Reading a nanobody interface, one mutant at a time

The starting design is a 112-residue nanobody modelled against ribonuclease P protein component 1 from a Candidatus Bathyarchaeota archaeon.

Target sequence: MGKYNMTIPKRLFGNLLGKKIKVIDSRDPTLIGREGIITFETRNMFEIELDNGKRIFIPKKICIFELYYDAKTKIILDGSVLVNRFRRLKKVLRG

Starting nanobody: EVQLVESGGGLVQAGGSLRLSCVASGITVSTATLAWYRQPPGNERDWVATIYRSTIGYADSVKGRFTVSRDNAKNTLYLQMNSLEPEDTATYYCWDYDNNIWGQGTLVTVSS

Structure prediction before any mutation:
Amino acid sequence: MGKYNMTIPKRLFGNLLGKKIKVIDSRDPTLIGREGIITFETRNMFEIELDNGKRIFIPKKICIFELYYDAKTKIILDGSVLVNRFRRLKKVLRG
Amino acid sequence: EVQLVESGGGLVQAGGSLRLSCVASGITVSTATLAWYRQPPGNERDWVATIYRSTIGYADSVKGRFTVSRDNAKNTLYLQMNSLEPEDTATYYCWDYDNNIWGQGTLVTVSS
């Protein structure tokens, strides 16, 4: 358990497509260091496009991410808090 | 077209062993990121193990009991499962991280 309470910032309920993300830690060591642009997202996964143009699906639950939200903002996120965020996103898509 | 076909599931007593196979086509097993997932009855799919090049990762619940390997000549991924417990009862899937392609699954039932 980390010493920090990682709450979900409001801007993480928005669209993350096009943002850069890096896996900085994972229970699955094959994923550590993978980084790219988010191209698709499901309940449990991010799809990212790597520098070589290949795409890979990264499970949220077992990863710690560094998200480059904009030019000046990096956010460290426990992927377990990002699972099923579509339900919250659908709730705000009023109109 | 990428296709993954699992086999080797069955009924086994607690403490027993099984080896699952995942035959791949349309991808090269030696360079792909391939995983085993399992879905216990009434539950979501849960990560078991992943292999990518020379790196292998295992979920804590299976470390020391399960072993991932591959036969590059047969383009096949294996999961050797030893010291099976009733909690290992699930449908086991292989999954290609690169293409988001799942196999059809193979059922493993571990009885007391």

Numbering runs sequentially along each chain, not by an antibody scheme. The binder's Thr50 and Tyr97 hydrogen-bond to Asp28 in a target loop, beside framework Trp47. Binder Thr33, Tyr52 and Thr55 cover target Thr30 and Arg34, while Trp95, Tyr97 and Asn100 meet the target strand bearing Phe57. Every structure here, and the effect of every mutation, is computed rather than measured. The parent sequence is the best design so far, and mutations are always in the binder.

The first mutant combines Thr33→His in CDR1 with Asp98→Gly in CDR3. The threonine hydrogen-bonds to target Arg34, and the aspartate only grazes target Arg55 and Ile56. Would this mutant bind less well than the starting design?

Prediction: No, it would bind better, and it becomes the parent sequence. His33 keeps a bond to Arg34 and adds a hydrogen bond and packing with target Thr30, while Gly98 makes little contact. Either mutation could be responsible.

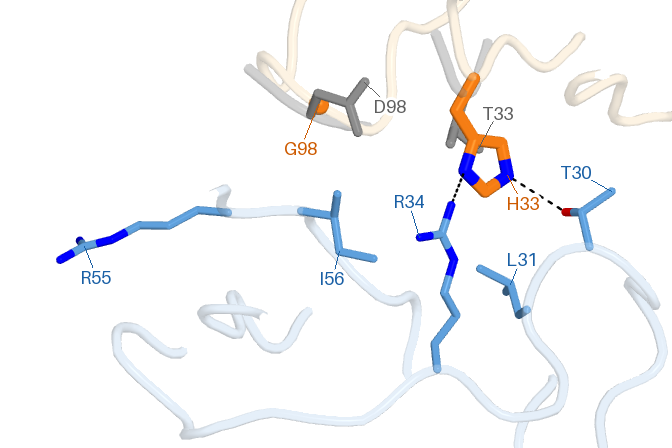
Thr33→His and Asp98→Gly, with old side chains gray, new ones orange, and target Thr30, Leu31, Arg34, Arg55 and Ile56 blue. Only one of the repeated predictions is pictured each time, with dashes for its possible hydrogen bonds; some don't hold up in repeat predictions, and the text doesn't count them.

In CDR2, Tyr52 rests against target Thr30 and Arg34, and Ala59 just reaches target Arg27. What is the consequence of Tyr52→Arg with Ala59→Asn for target engagement?

Prediction: Probably weaker engagement, so neither is kept. Arg52 retains the packing but brings a positive charge close to target Arg34. Repulsion is a plausible cause, although Asn59, still at the fringe, may contribute.

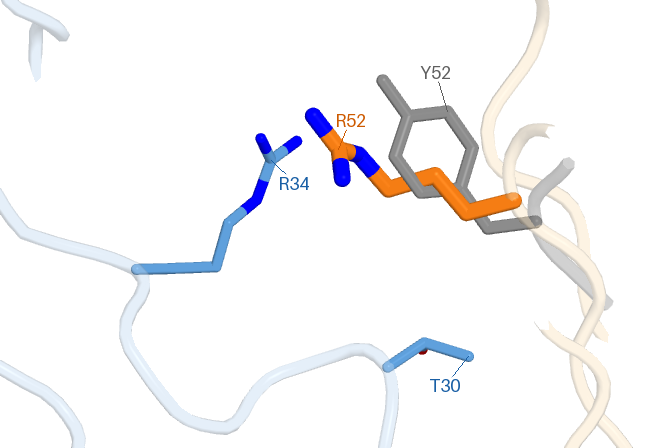
Tyr52→Arg beside target Thr30 and Arg34.

Thr50 in CDR2 bonds to target Asp28 and lies against Asp28 and Thr30. Tyr97 in CDR3 also bonds to Asp28, touches target Leu31 and Pro59, and pairs its backbone with target Phe57. After Thr50→Leu and Tyr97→Met, does the binder attach better than before?

Prediction: No, it is expected to attach far less well, and the pair is dropped. The mutant cannot be placed reliably on the target, so its contacts are unknown. Neither new side chain can donate a hydrogen bond to Asp28, which may matter.

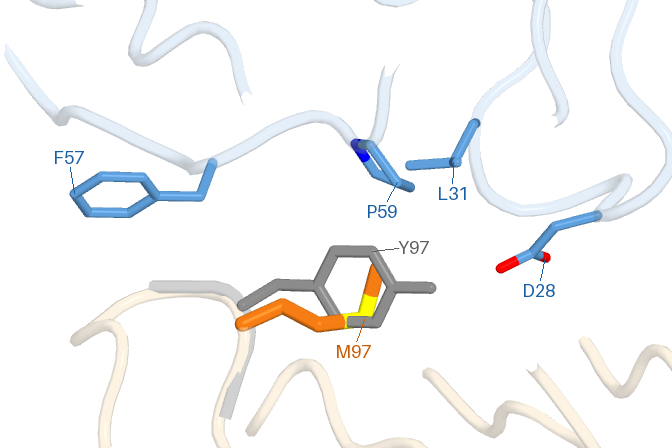
Tyr97→Met laid onto the earlier design's pose, with target Asp28, Leu31, Phe57 and Pro59.

Now take Tyr97→Met alone, replacing the same ring and its hydroxyl bond to target Asp28. Does this leave binding better or worse than in the parent sequence?

Prediction: Better, and Met97 is carried forward. It keeps the contact with target Leu31 and the backbone bond to target Phe57, so a flexible, nonpolar side chain seems to suit this spot. The previous loss therefore points to Leu50, alone or in combination with Met97.

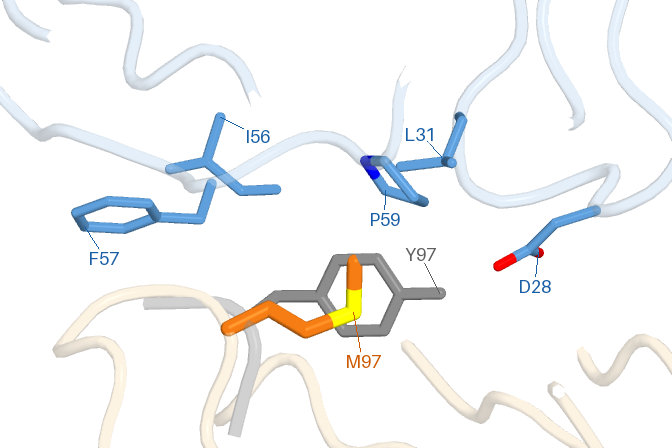
Tyr97→Met among target Asp28, Leu31, Ile56, Phe57 and Pro59.

Thr50→Ser removes a methyl group from a residue that bonds to target Asp28 and presses on both Asp28 and Thr30. What does it do to affinity?

Prediction: It raises the computed affinity, and Ser50 stays. Serine keeps the hydrogen bond and the Thr30 contact but no longer presses on Asp28, while binder Met97 now reaches target Ile56. A smaller residue may let the surfaces settle closer.

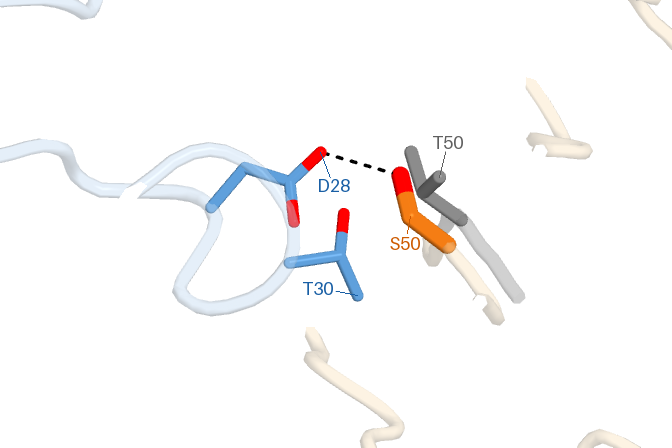
Thr50→Ser beside target Asp28 and Thr30.

Binder His33 now bonds to target Thr30 and Arg34 and leans on Thr30 and Ile56. Would the His33→Arg mutant bind less well than the parent sequence?

Prediction: Yes, far less well, so histidine remains. Arg33 bonds to the Thr30 backbone and still touches Ile56, but its charge sits near Arg34 and probably repels it. Binder Ser50, Tyr52 and Met97 each lose a packing contact too.

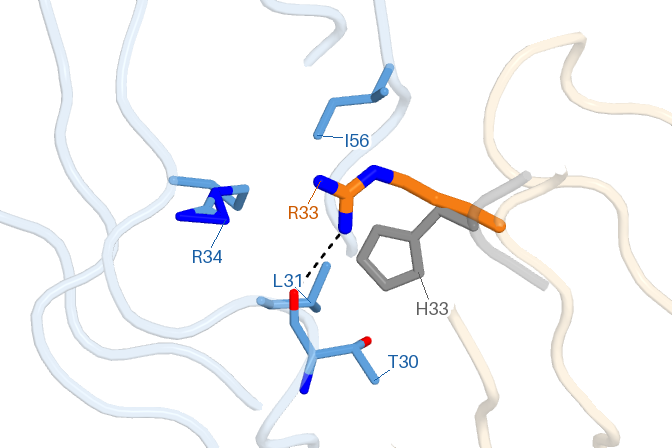
His33→Arg with target Thr30, Leu31, Arg34 and Ile56.

Ser50→Gly removes the side chain that bonds to target Asp28 and touches target Thr30. What consequence do you expect for engagement?

Prediction: Probably no change, and the parent sequence keeps serine. Glycine hardly contacts either residue, which suggests that smallness matters more here than the hydrogen bond.

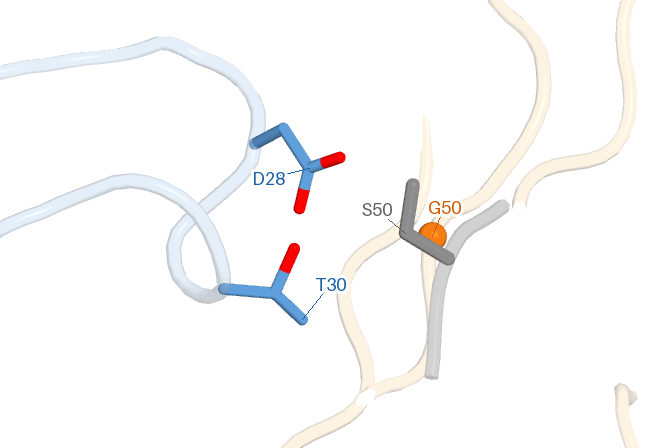
Ser50→Gly beside target Asp28 and Thr30.

Asn100 in CDR3 lies against target Phe57. After Asn100→Gly, does the binder attach better?

Prediction: No, it is modelled to attach less well, and asparagine stays. Glycine gives up most of the Phe57 contact, and binder His33 loses its packing on target Ile56. A new salt bridge from binder Asp46 to target Lys61 apparently does not compensate.

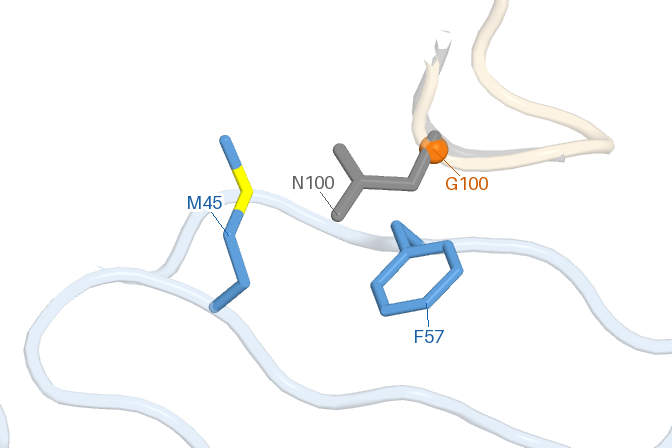
Asn100→Gly near target Met45 and Phe57.

Ser50→Thr restores the methyl group beside target Asp28 and Thr30, while Asn100→Ser shortens the side chain on target Phe57. Together, do they leave binding better or worse?

Prediction: Far worse, and both are discarded. Thr50 keeps its hydrogen bond but presses on Asp28 again, Ser100 still meets Phe57, and binder His33 loses target Ile56. Threonine was already less favored than serine at position 50, but the share due to Ser100 is unknown.

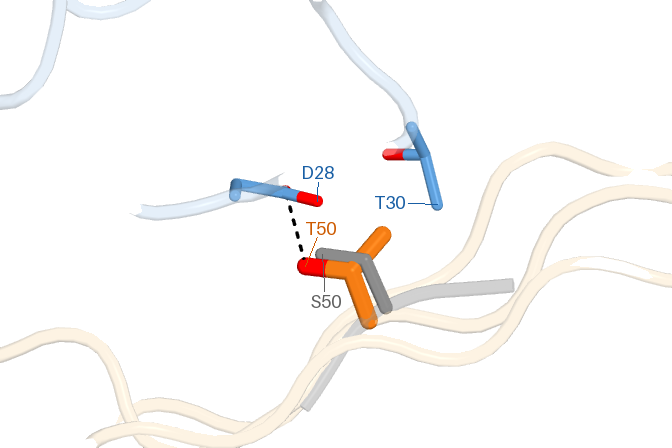
Ser50→Thr beside target Asp28 and Thr30.

The binder's Gly57, in CDR2, only brushes target Pro29 and Thr30. What does Gly57→Asn do to affinity?

Prediction: It lowers the expected affinity sharply, so glycine is retained. No dependable bound arrangement emerges, leaving no contacts to explain the loss. There may be too little room for a side chain.

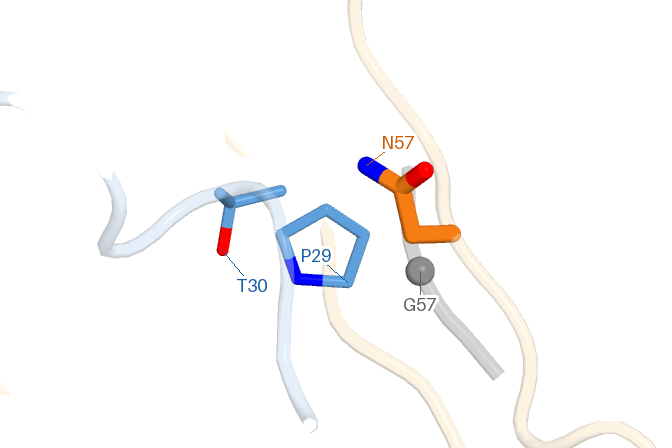
Gly57→Asn near target Pro29 and Thr30.

Ser50→Pro puts a ring in place of the serine that bonds to target Asp28 and touches target Thr30. Would this mutant bind less well?

Prediction: Yes, far less well, and it is set aside. Proline rests on Asp28 without a hydrogen bond, and binder Met97 loses target Ile56. Since glycine manages without that bond, the ring's bulk or backbone constraint is the likelier cause.

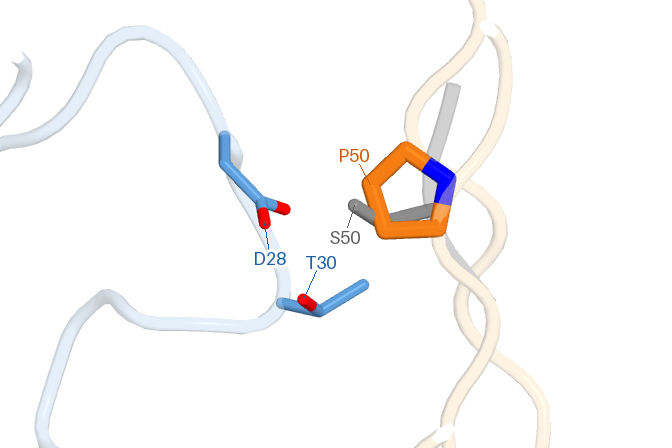
Ser50→Pro beside target Asp28 and Thr30.

Binder Gly98 skims target Arg55, Ile56 and Phe57. What follows for engagement if Gly98→Asp restores the starting residue?

Prediction: Probably weaker engagement, so the parent sequence stands. Asp98 gains a salt bridge to target Arg34 and packs against Ile56, but binder His33 and Met97 both lose Ile56, and Met97 loses its backbone bond to Phe57. The attractive charge pair seems to cost more nearby than it earns.

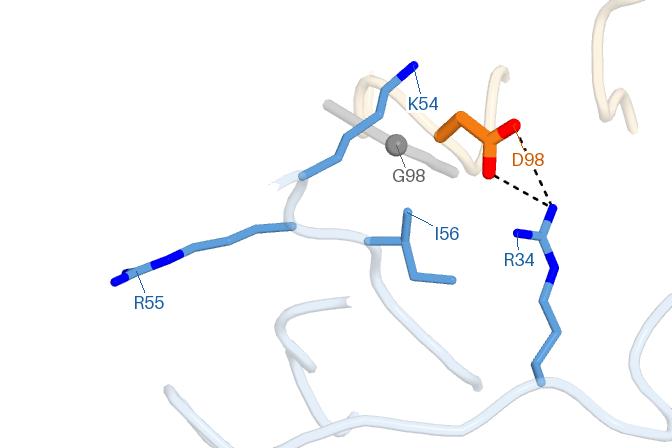
Gly98→Asp with target Arg34, Lys54, Arg55 and Ile56.

Asn100→Tyr places an aromatic ring where asparagine meets target Phe57. Does the binder attach better afterward?

Prediction: No, it is expected to attach less well, and Asn100 remains. Tyrosine spreads over target Thr42, Met45 and Phe57, yet binder His33 loses target Ile56. That loss accompanies all three mutants at position 100, hinting that changes here shift how the binder sits.

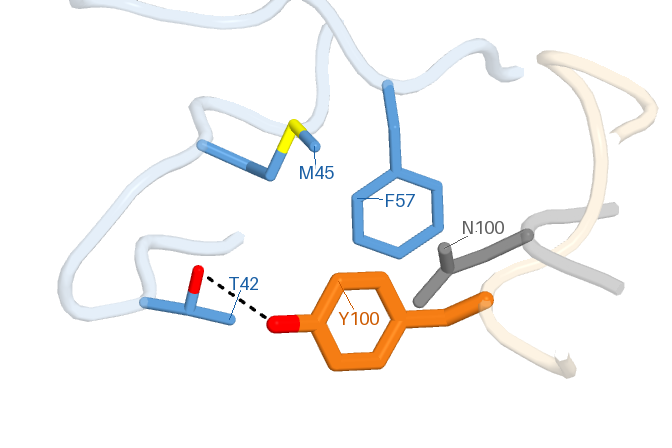
Asn100→Tyr with target Thr42, Met45 and Phe57.

Binder His33 bridges target Thr30 and Arg34 and touches Ile56, whereas Ile51 in CDR2 scarcely reaches Thr30. Do His33→Ala and Ile51→Gln leave binding better or worse?

Prediction: Far worse, and neither is adopted. Ala33 loses both hydrogen bonds and the packing, while Gln51 remains marginal. Losing histidine is the visible explanation, but replacing Ile51 could also disturb the nanobody's own fold.

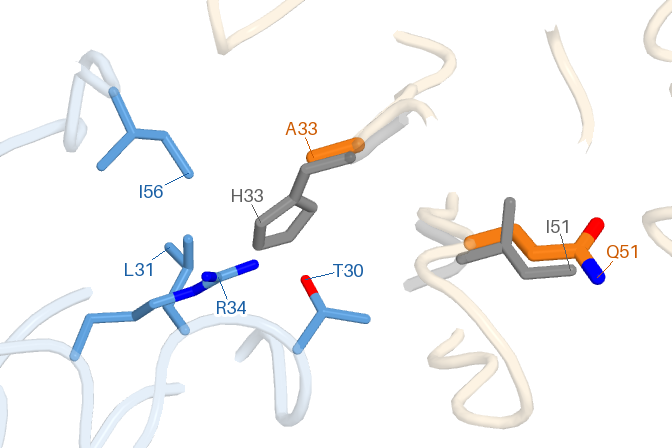
His33→Ala and Ile51→Gln with target Thr30, Leu31, Arg34 and Ile56.

Binder Ala59 has no consistent contact with the target. What does Ala59→Val do to affinity?

Prediction: Nothing meaningful; computed affinity holds steady, and alanine stays. Valine only grazes target Arg27, probably too lightly to matter.

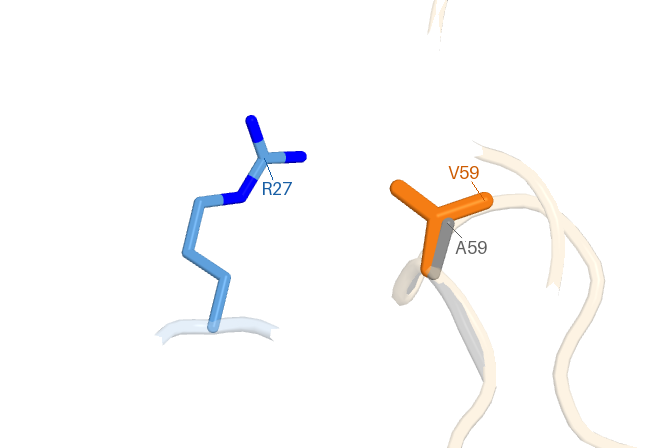
Ala59→Val near target Arg27.

Thr55 in CDR2 rests on target Pro29 and Thr30, and binder Gly98 still skims the target strand from Arg55 to Phe57. Would a mutant with Thr55→Glu and Gly98→Tyr bind less well than the parent sequence?

Prediction: No, it would bind better, and both are kept. Glu55 retains only the Thr30 contact. Tyr98 hydrogen-bonds to target Arg34 and lies against target Lys54 and Ile56, without the neighboring losses seen with aspartate. That makes it a plausible contributor, though neither mutation is tested alone.

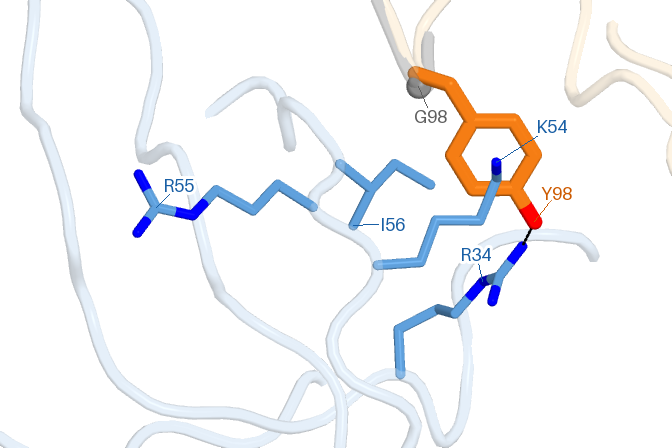
Gly98→Tyr with target Arg34, Lys54, Arg55 and Ile56.

This last mutant is the best design overall, with a confidently modelled interface and far better predicted binding than the start. It carries Thr33→His, Thr50→Ser, Thr55→Glu, Tyr97→Met and Asp98→Tyr.

Final sequence: EVQLVESGGGLVQAGGSLRLSCVASGITVSTAHLAWYRQPPGNERDWVASIYRSEIGYADSVKGRFTVSRDNAKNTLYLQMNSLEPEDTATYYCWDMYNNIWGQGTLVTVSS

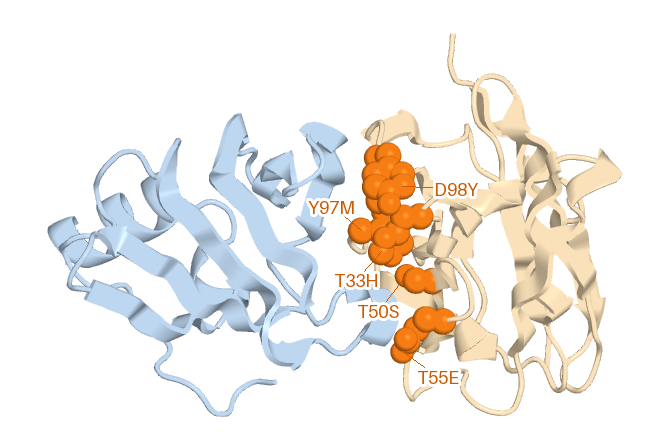
The final complex, with the target pale blue, the binder pale orange, and side chains that differ from the start as orange spheres.

Around target Asp28, Thr30 and Arg34, the predictions favor a binder with a hydrogen-bonding histidine at 33, a very small serine or glycine at 50, and glycine at 57, supported by the aromatic Trp47 and Tyr52. Along the target strand bearing Ile56 and Phe57, they favor a nonpolar methionine at 97 with its backbone bond intact, and asparagine at 100, alongside the unchanged Trp95. Tyrosine at 98 is favored together with glutamate at 55.

They argue against arginine near target Arg34, bulk or proline at binder position 50, and aspartate at 98. A new contact, even a salt bridge, tends to be a poor trade when it comes with binder His33 or Met97 slipping off target Ile56.